How does a small protein grip a surface where greasy side chains, charges and backbone hydrogen-bonding groups lie side by side? It has to cover the hydrophobic parts while compensating the polar groups it takes away from water. Our target, a phage protein or possibly one domain of it, poses this problem where a helix meets a strand.

Here is the target: MLAEQAKRLARINRAALLKSKKKTYKYVKKRIVSSVEIGGSFVQFNRDEISYEAIKAIYKEGYTLQLSNEYGTTILTVIWE

And here is our starting minibinder, 64 residues long: MRKRIIQLTLRHRSRRTGEETEEIKIFEVAEDDEEALDAIMLIWLRFAERHKDDDQPAVRRRLN

This is the structural model for those sequences.
């Protein structure tokens, strides 16, 4: 992909994400904390339910992110092992 | 200016065979370049979304 195309797409997608009613950073962190409390090393979400802003914030905090497609559903895995 | 390496992984499991494939993309961005980070992450998210309908053995793909 050309860099100019990537810039244009990012601008359009950021505008759309600002209007999203998806689950936010606070929800993701709550799930992470709950998992840590029982000794877990990851949590998983339906990607479509998590806002882009939450995903970016989690990435910037040093978590490892994976996407996987399973039976028509995109799964976001957040890992801290 | 510092740079960071971004490694993004997409895993896909075939509904029919259970076969799992993995694609890894690596990007180098300046640590303070939020626009590049946004572009890379949104490309990654859209790539995964396009592939969720490719649940067939003979899959045609477009790479950036």
């Amino acid at each position: 992909m050309l860099a100019e195309q990537a810039k244009r797409l990012a601008r359009i997608n950021r505008a759309a994400l600002l209007k999203s009613k998806k689950k936010t950073y606070k929800y993701v962190k709550k799930r992470i904390v709950s998992s840590v409390e029982i000794g877990g090393s990851f949590v998983q979400f339906n990607r479509d339910e998590i806002s882009y802003e939450a995903i970016k914030a989690i990435y910037k905090e040093g978590y490892t992110l994976q996407l996987s497609n399973e039976y028509g559903t995109t799964i976001l895995t957040v890992i801290w092992e | 200016m510092r740079k960071r390496i971004i490694q993004l992984t997409l895993r896909h499991r075939s509904r029919r065979t259970g076969e799992e494939t993995e694609e890894i993309k690596i990007f180098e961005v300046a640590e303070d370049d939020e626009e590049a980070l946004d572009a890379i992450m949104l490309i990654w998210l859209r790539f995964a979304e396009r592939h969720k309908d490719d649940d067939q053995p003979a899959v045609r793909r477009r790479l950036n």

Every structure and effect on binding comes from computation rather than experiment.

At the outset, the binder's first strand pairs with the backbone of target L67 and N69. Its helix lays L37, M41, W44 and L45 across the target's helix and strand, while binder E34 and D38 form salt bridges with target lysines.

## Trial 1: The third strand

We begin with P57V/V59M, which is predicted to strengthen binding. Neither position had a steady contact; now both graze the target strand between L65 and L67. The binder shifts, its W44 reaching target I55 and its T9 losing a backbone hydrogen bond to target L67. Removing proline frees a backbone NH and may favor a regular strand, though we cannot separate the two mutations. This becomes the working design.

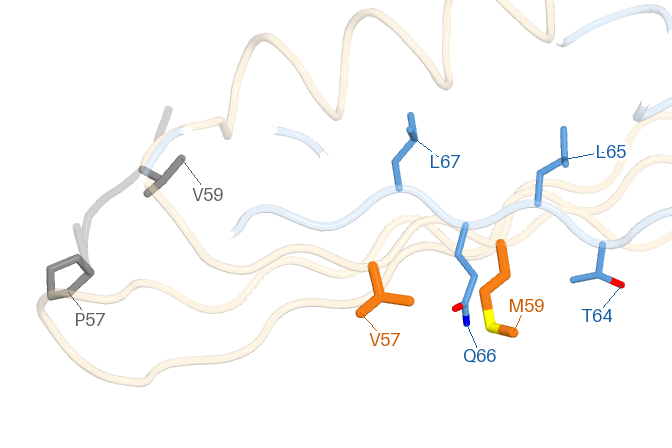
P57V/V59M near target T64, L65, Q66 and L67, with the old binder laid onto the new pose, old side chains gray, new ones orange and target residues blue. The close-ups each come from a single predicted structure, whose polar contacts are dashed; the discussion ignores those that don't recur across predictions.

## Trial 2: Two basic residues

K52L/R60K scores far below the working design. Binder K52, in a loop, lightly touched target N69 and G72, while binder R60 rested against target Y59. The variant cannot be placed reliably, so we have no new contacts to explain the drop, and we discard it.

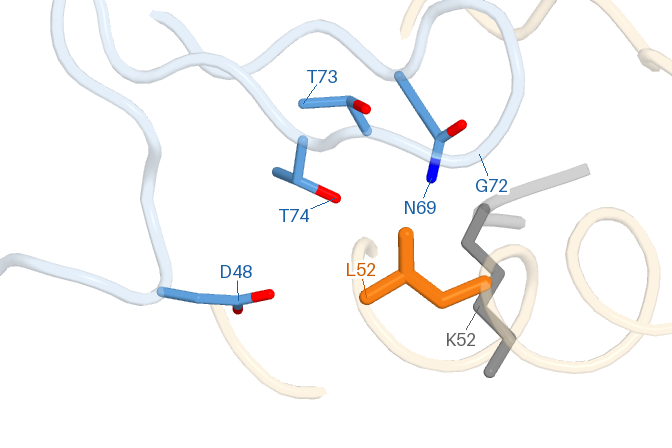
K52L with target D48, N69, G72, T73 and T74.

## Trial 3: A longer acid

D38E is predicted to be severely damaging. The binder's helical aspartate hydrogen-bonded to target Y52 and formed a salt bridge with target K56; with glutamate, no dependable complex emerges. The charge is the same, so the extra methylene probably misplaces the carboxylate. We keep D38.

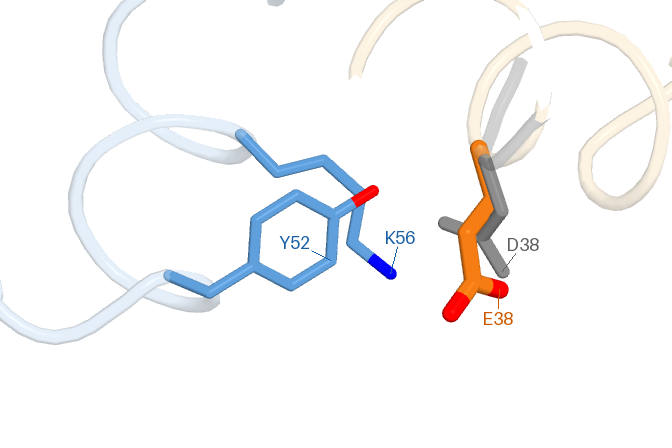
D38E beside target Y52 and K56.

## Trial 4: The helix and two strands

R4Q/A48Y/R61P is predicted to be advantageous, and all three mutations go forward. Binder position 4 still grazes target Y59, and position 61 still has no steady partner. But where helical A48 met target L67, tyrosine also covers S68, N69 and T74, although binder H51 loses its hydrogen bond to target N69. The ring's broader coverage is a plausible explanation, without being isolated here.

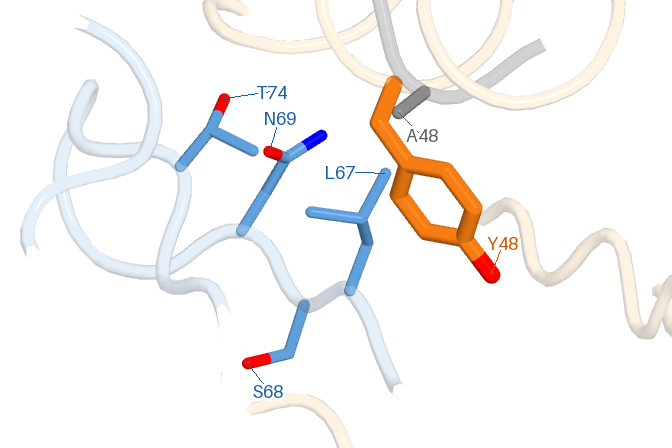
A48Y with target L67, S68, N69 and T74.

## Trial 5: Two hydrophobic replacements

L45F/Q56I is predicted to weaken binding. On the binder's helix, leucine touched target R47 and Y52; phenylalanine touches Y52, I55 and L67. In the third strand, Q56 had no steady partner, and isoleucine just reaches target S68. These contacts reveal no clear cause, and neither mutation is kept.

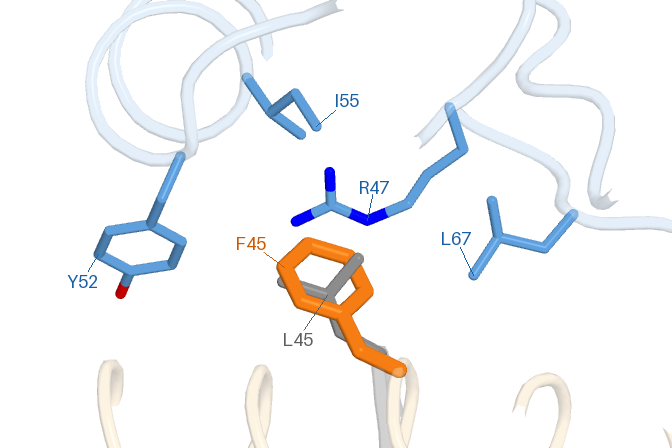
L45F among target R47, Y52, I55 and L67.

## Trial 6: Redistributing bulk

With D38Y/L45A/D55E, the complex is predicted to be greatly destabilized. Its arrangement becomes uncertain, so we reason from the old contacts. Tyrosine removes the carboxylate that engaged target Y52 and K56, alanine shortens the side chain that reached target R47 and Y52, and glutamate lengthens one that skimmed target N69. Any could contribute, and we drop all three.

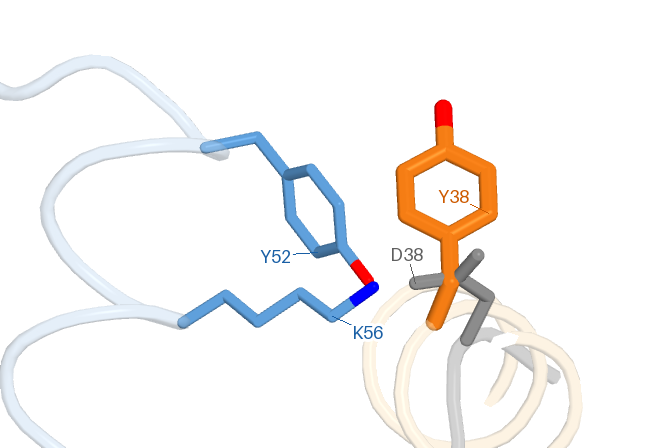
D38Y near target Y52 and K56, with the variant laid onto the earlier pose.

## Trial 7: Aspartate to serine

D55S alone is predicted to bind more tightly, and it joins the working design. Aspartate brushed target N69, and serine only brushes L67, S68 and N69. Look at its neighbors, though: binder Y48, D53 and Q56 gain hydrogen bonds to target T74, N69 and Q66, respectively. A small, neutral residue may let the third strand and its surroundings settle against the target.

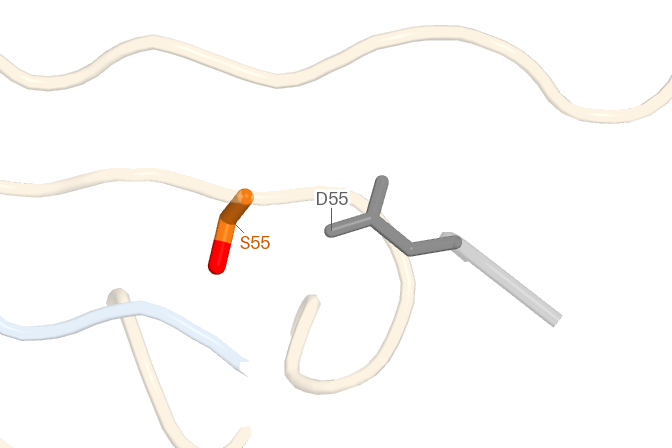
D55S, with the old binder laid onto the new pose and no target residue close enough to draw.

## Trial 8: The helix and following loop

M41H/Y48I/K52M is predicted to weaken binding sharply. Histidine keeps methionine's contacts with target Y52 and K56 but trades I55 for Y59. Isoleucine still meets the target strand, yet loses tyrosine's hydrogen bonds to target T74 and the S68 backbone. Position 52 stays peripheral, and binder E34 loses its salt bridge to target K56. New backbone bonds to target N69 apparently cannot compensate, so we set this variant aside.

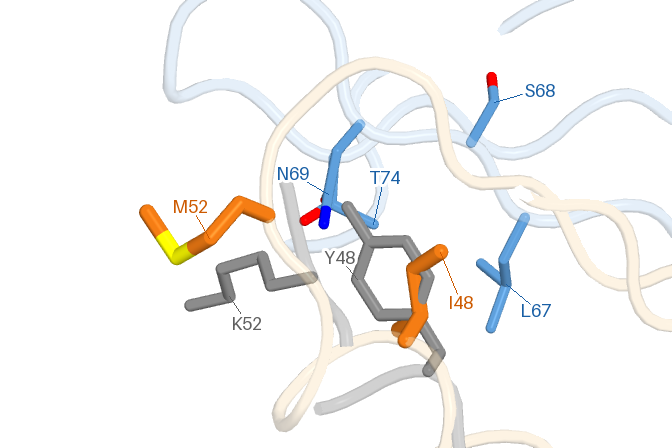
Y48I/K52M with target L67, S68, N69 and T74.

## Trial 9: Larger hydrophobic side chains

I5F/L45F/V57L scores below the working design and is dropped. Binder position 5 loses a faint contact with target Y59, while phenylalanine at 45 adds target R47 and L67 to Y52. Meanwhile, binder V57 had come to pair with the backbone of target L67, and leucine merely grazes that strand. Beta-branched valine favors strands, so poorer pairing may be responsible.

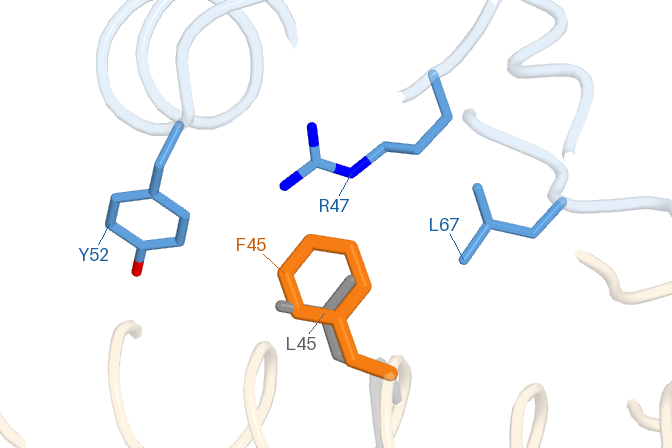
L45F beside target R47, Y52 and L67.

## Trial 10: Removing two charges

D38N/R60V is predicted to be highly damaging, and yields no trustworthy placement. Asparagine is about aspartate's size but cannot form its salt bridge to target K56. Valine replaces an arginine that now lies against target T64 and pairs with target E81. Either lost charge could matter, and we retain both.

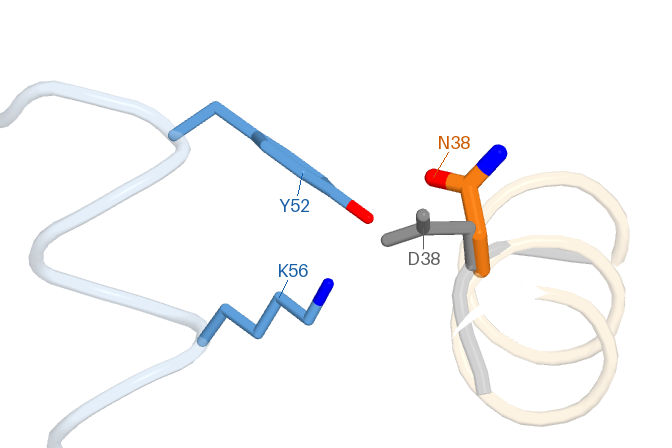
D38N near target Y52 and K56, with the variant laid onto the earlier pose.

## Trial 11: Phenylalanine with proline

L45F/K52P is predicted to stabilize the complex, and both mutations go forward. Binder L45 touched only target Y52, whereas the ring also reaches R47 and L67. Proline, like lysine before it, hardly meets target N69, but it may stiffen the binder's loop. Notice that L45F scored below the working design in two other combinations. Its companions seem to matter, and we cannot credit the ring alone.

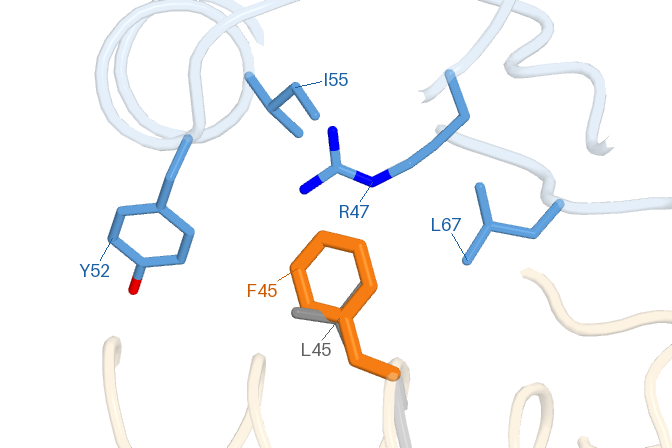
L45F with target R47, Y52, I55 and L67.

## Trial 12: Two prolines and an isoleucine

R15P/A30P/Q56I scores far below the working design and is rejected. Binder positions 15 and 30 have no steady target contact before or after, though prolines could disturb the fold. Isoleucine at 56 gives up glutamine's hydrogen bond to target Q66, and neighboring binder V57 loses its packing against target L67.

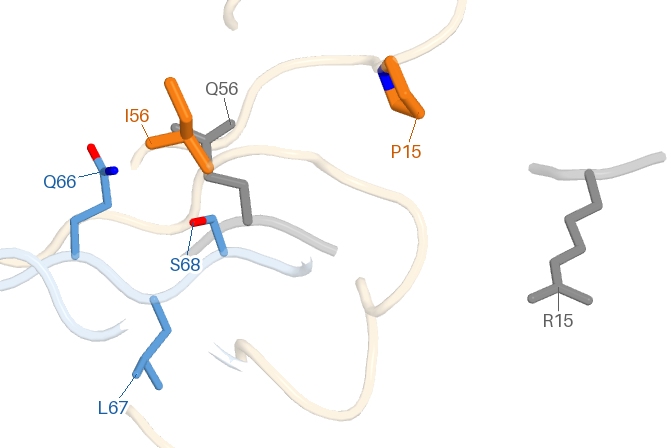
Q56I/R15P, with target Q66, L67 and S68.

## Trial 13: Position 56 alone

Q56I by itself is predicted to weaken binding greatly, so the prolines are not needed for a large loss. Isoleucine still touches target Q66, but its side chain cannot hydrogen-bond, and new bonds from binder Y48 and P52 to target N69 do not rescue it. We can infer that the glutamine pairing, present since trial 7, is valuable. Binder Q56 stays.

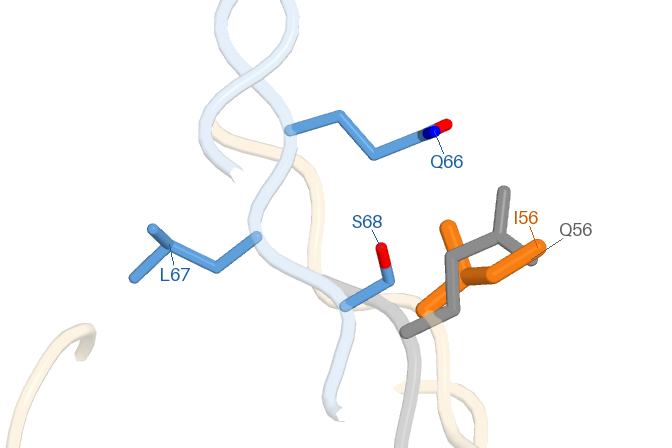
Q56I near target Q66, L67 and S68, with the old binder laid onto the new pose.

## Trial 14: Three packing positions

L37Y/W44Y/P61I is predicted to destabilize the complex severely. Binder L37 lay against target K56, Y59 and K60; W44 spanned target L65 to L67; and P61 had settled against target Y59, G62 and Y63. Reshaping all three may spoil the fit, but without a reliable structure we cannot assign blame. None is adopted.

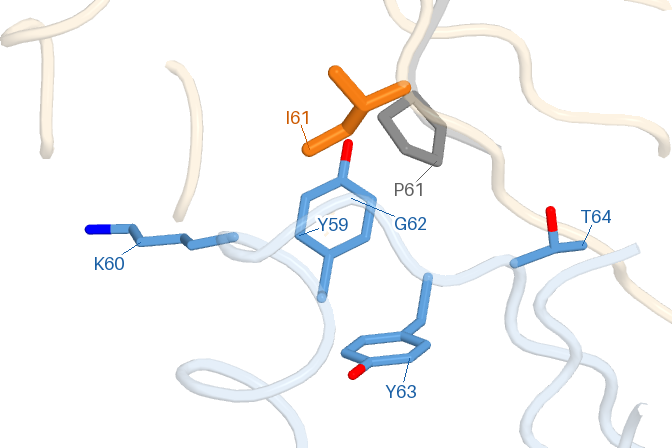
P61I with target Y59, K60, G62, Y63 and T64.

## Trial 15: An acid, an amide and a proline

E34Q/Q56H/P61M is predicted to bind much more weakly. At binder position 34, salt bridges to target K56 and K60 become hydrogen bonds. Histidine loses the bond to target Q66 and only skims S68, while methionine keeps target Y59 but loses G62 and Y63. Each change plausibly costs something, and the working design stands.

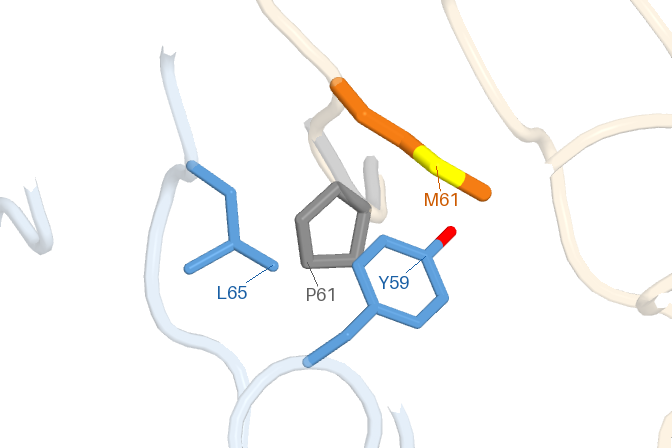
P61M near target Y59 and L65, with the old binder laid onto the new pose.

## Trial 16: Methionine to glutamate

M41E scores far below the working design, with no convincing bound arrangement. Binder M41 nestled among target Y52, I55 and K56. That lysine might seem to invite an acid, but the cost of burying a carboxylate in this largely nonpolar patch probably outweighs the attraction. We keep methionine.

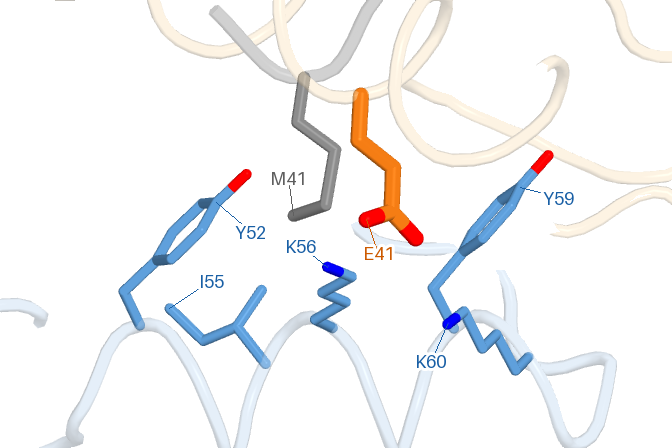
M41E among target Y52, I55, K56, Y59 and K60.

## What this target wants

The best design comes from trial 11. It carries R4Q/L45F/A48Y/K52P/D55S/P57V/V59M, has a confidently modelled interface, and is predicted to bind far more tightly than the start.

Its sequence is: MRKQIIQLTLRHRSRRTGEETEEIKIFEVAEDDEEALDAIMLIWFRFYERHPDDSQVAMRPRLN

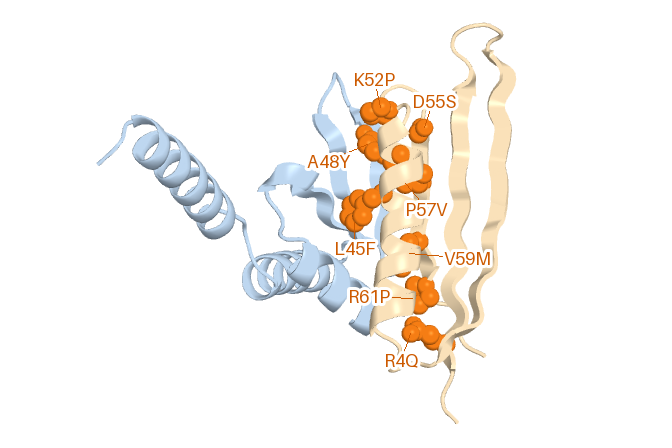
The whole final complex, with the target pale blue, the binder pale orange and side chains that differ from the start as orange spheres.

The predictions favor a binder helix with a hydrophobic face: L37 and M41 against the target helix, W44 over its strand, and F45 between them. Binder Y48 extends that face and hydrogen-bonds to target S68 and T74. Alongside belong two acids, E34 for target K56 and K60, and the short D38 for target Y52 and K56.

They also favor a third strand whose V57 and M59 pair with the backbone of target L67 and L65. Around these sit a small, neutral S55, a glutamine at 56 to meet target Q66, and a compact P61 against target Y59, G62 and Y63.

The clearest things to avoid, each predicted to be very damaging alone, are lengthening the acid at binder position 38, putting an acid at 41, and replacing the amide at 56 with isoleucine. Changes to E34, L37, W44, Y48, R60 and P61 also score poorly, but only appear in combinations, so the predictions argue more tentatively for keeping them as they are.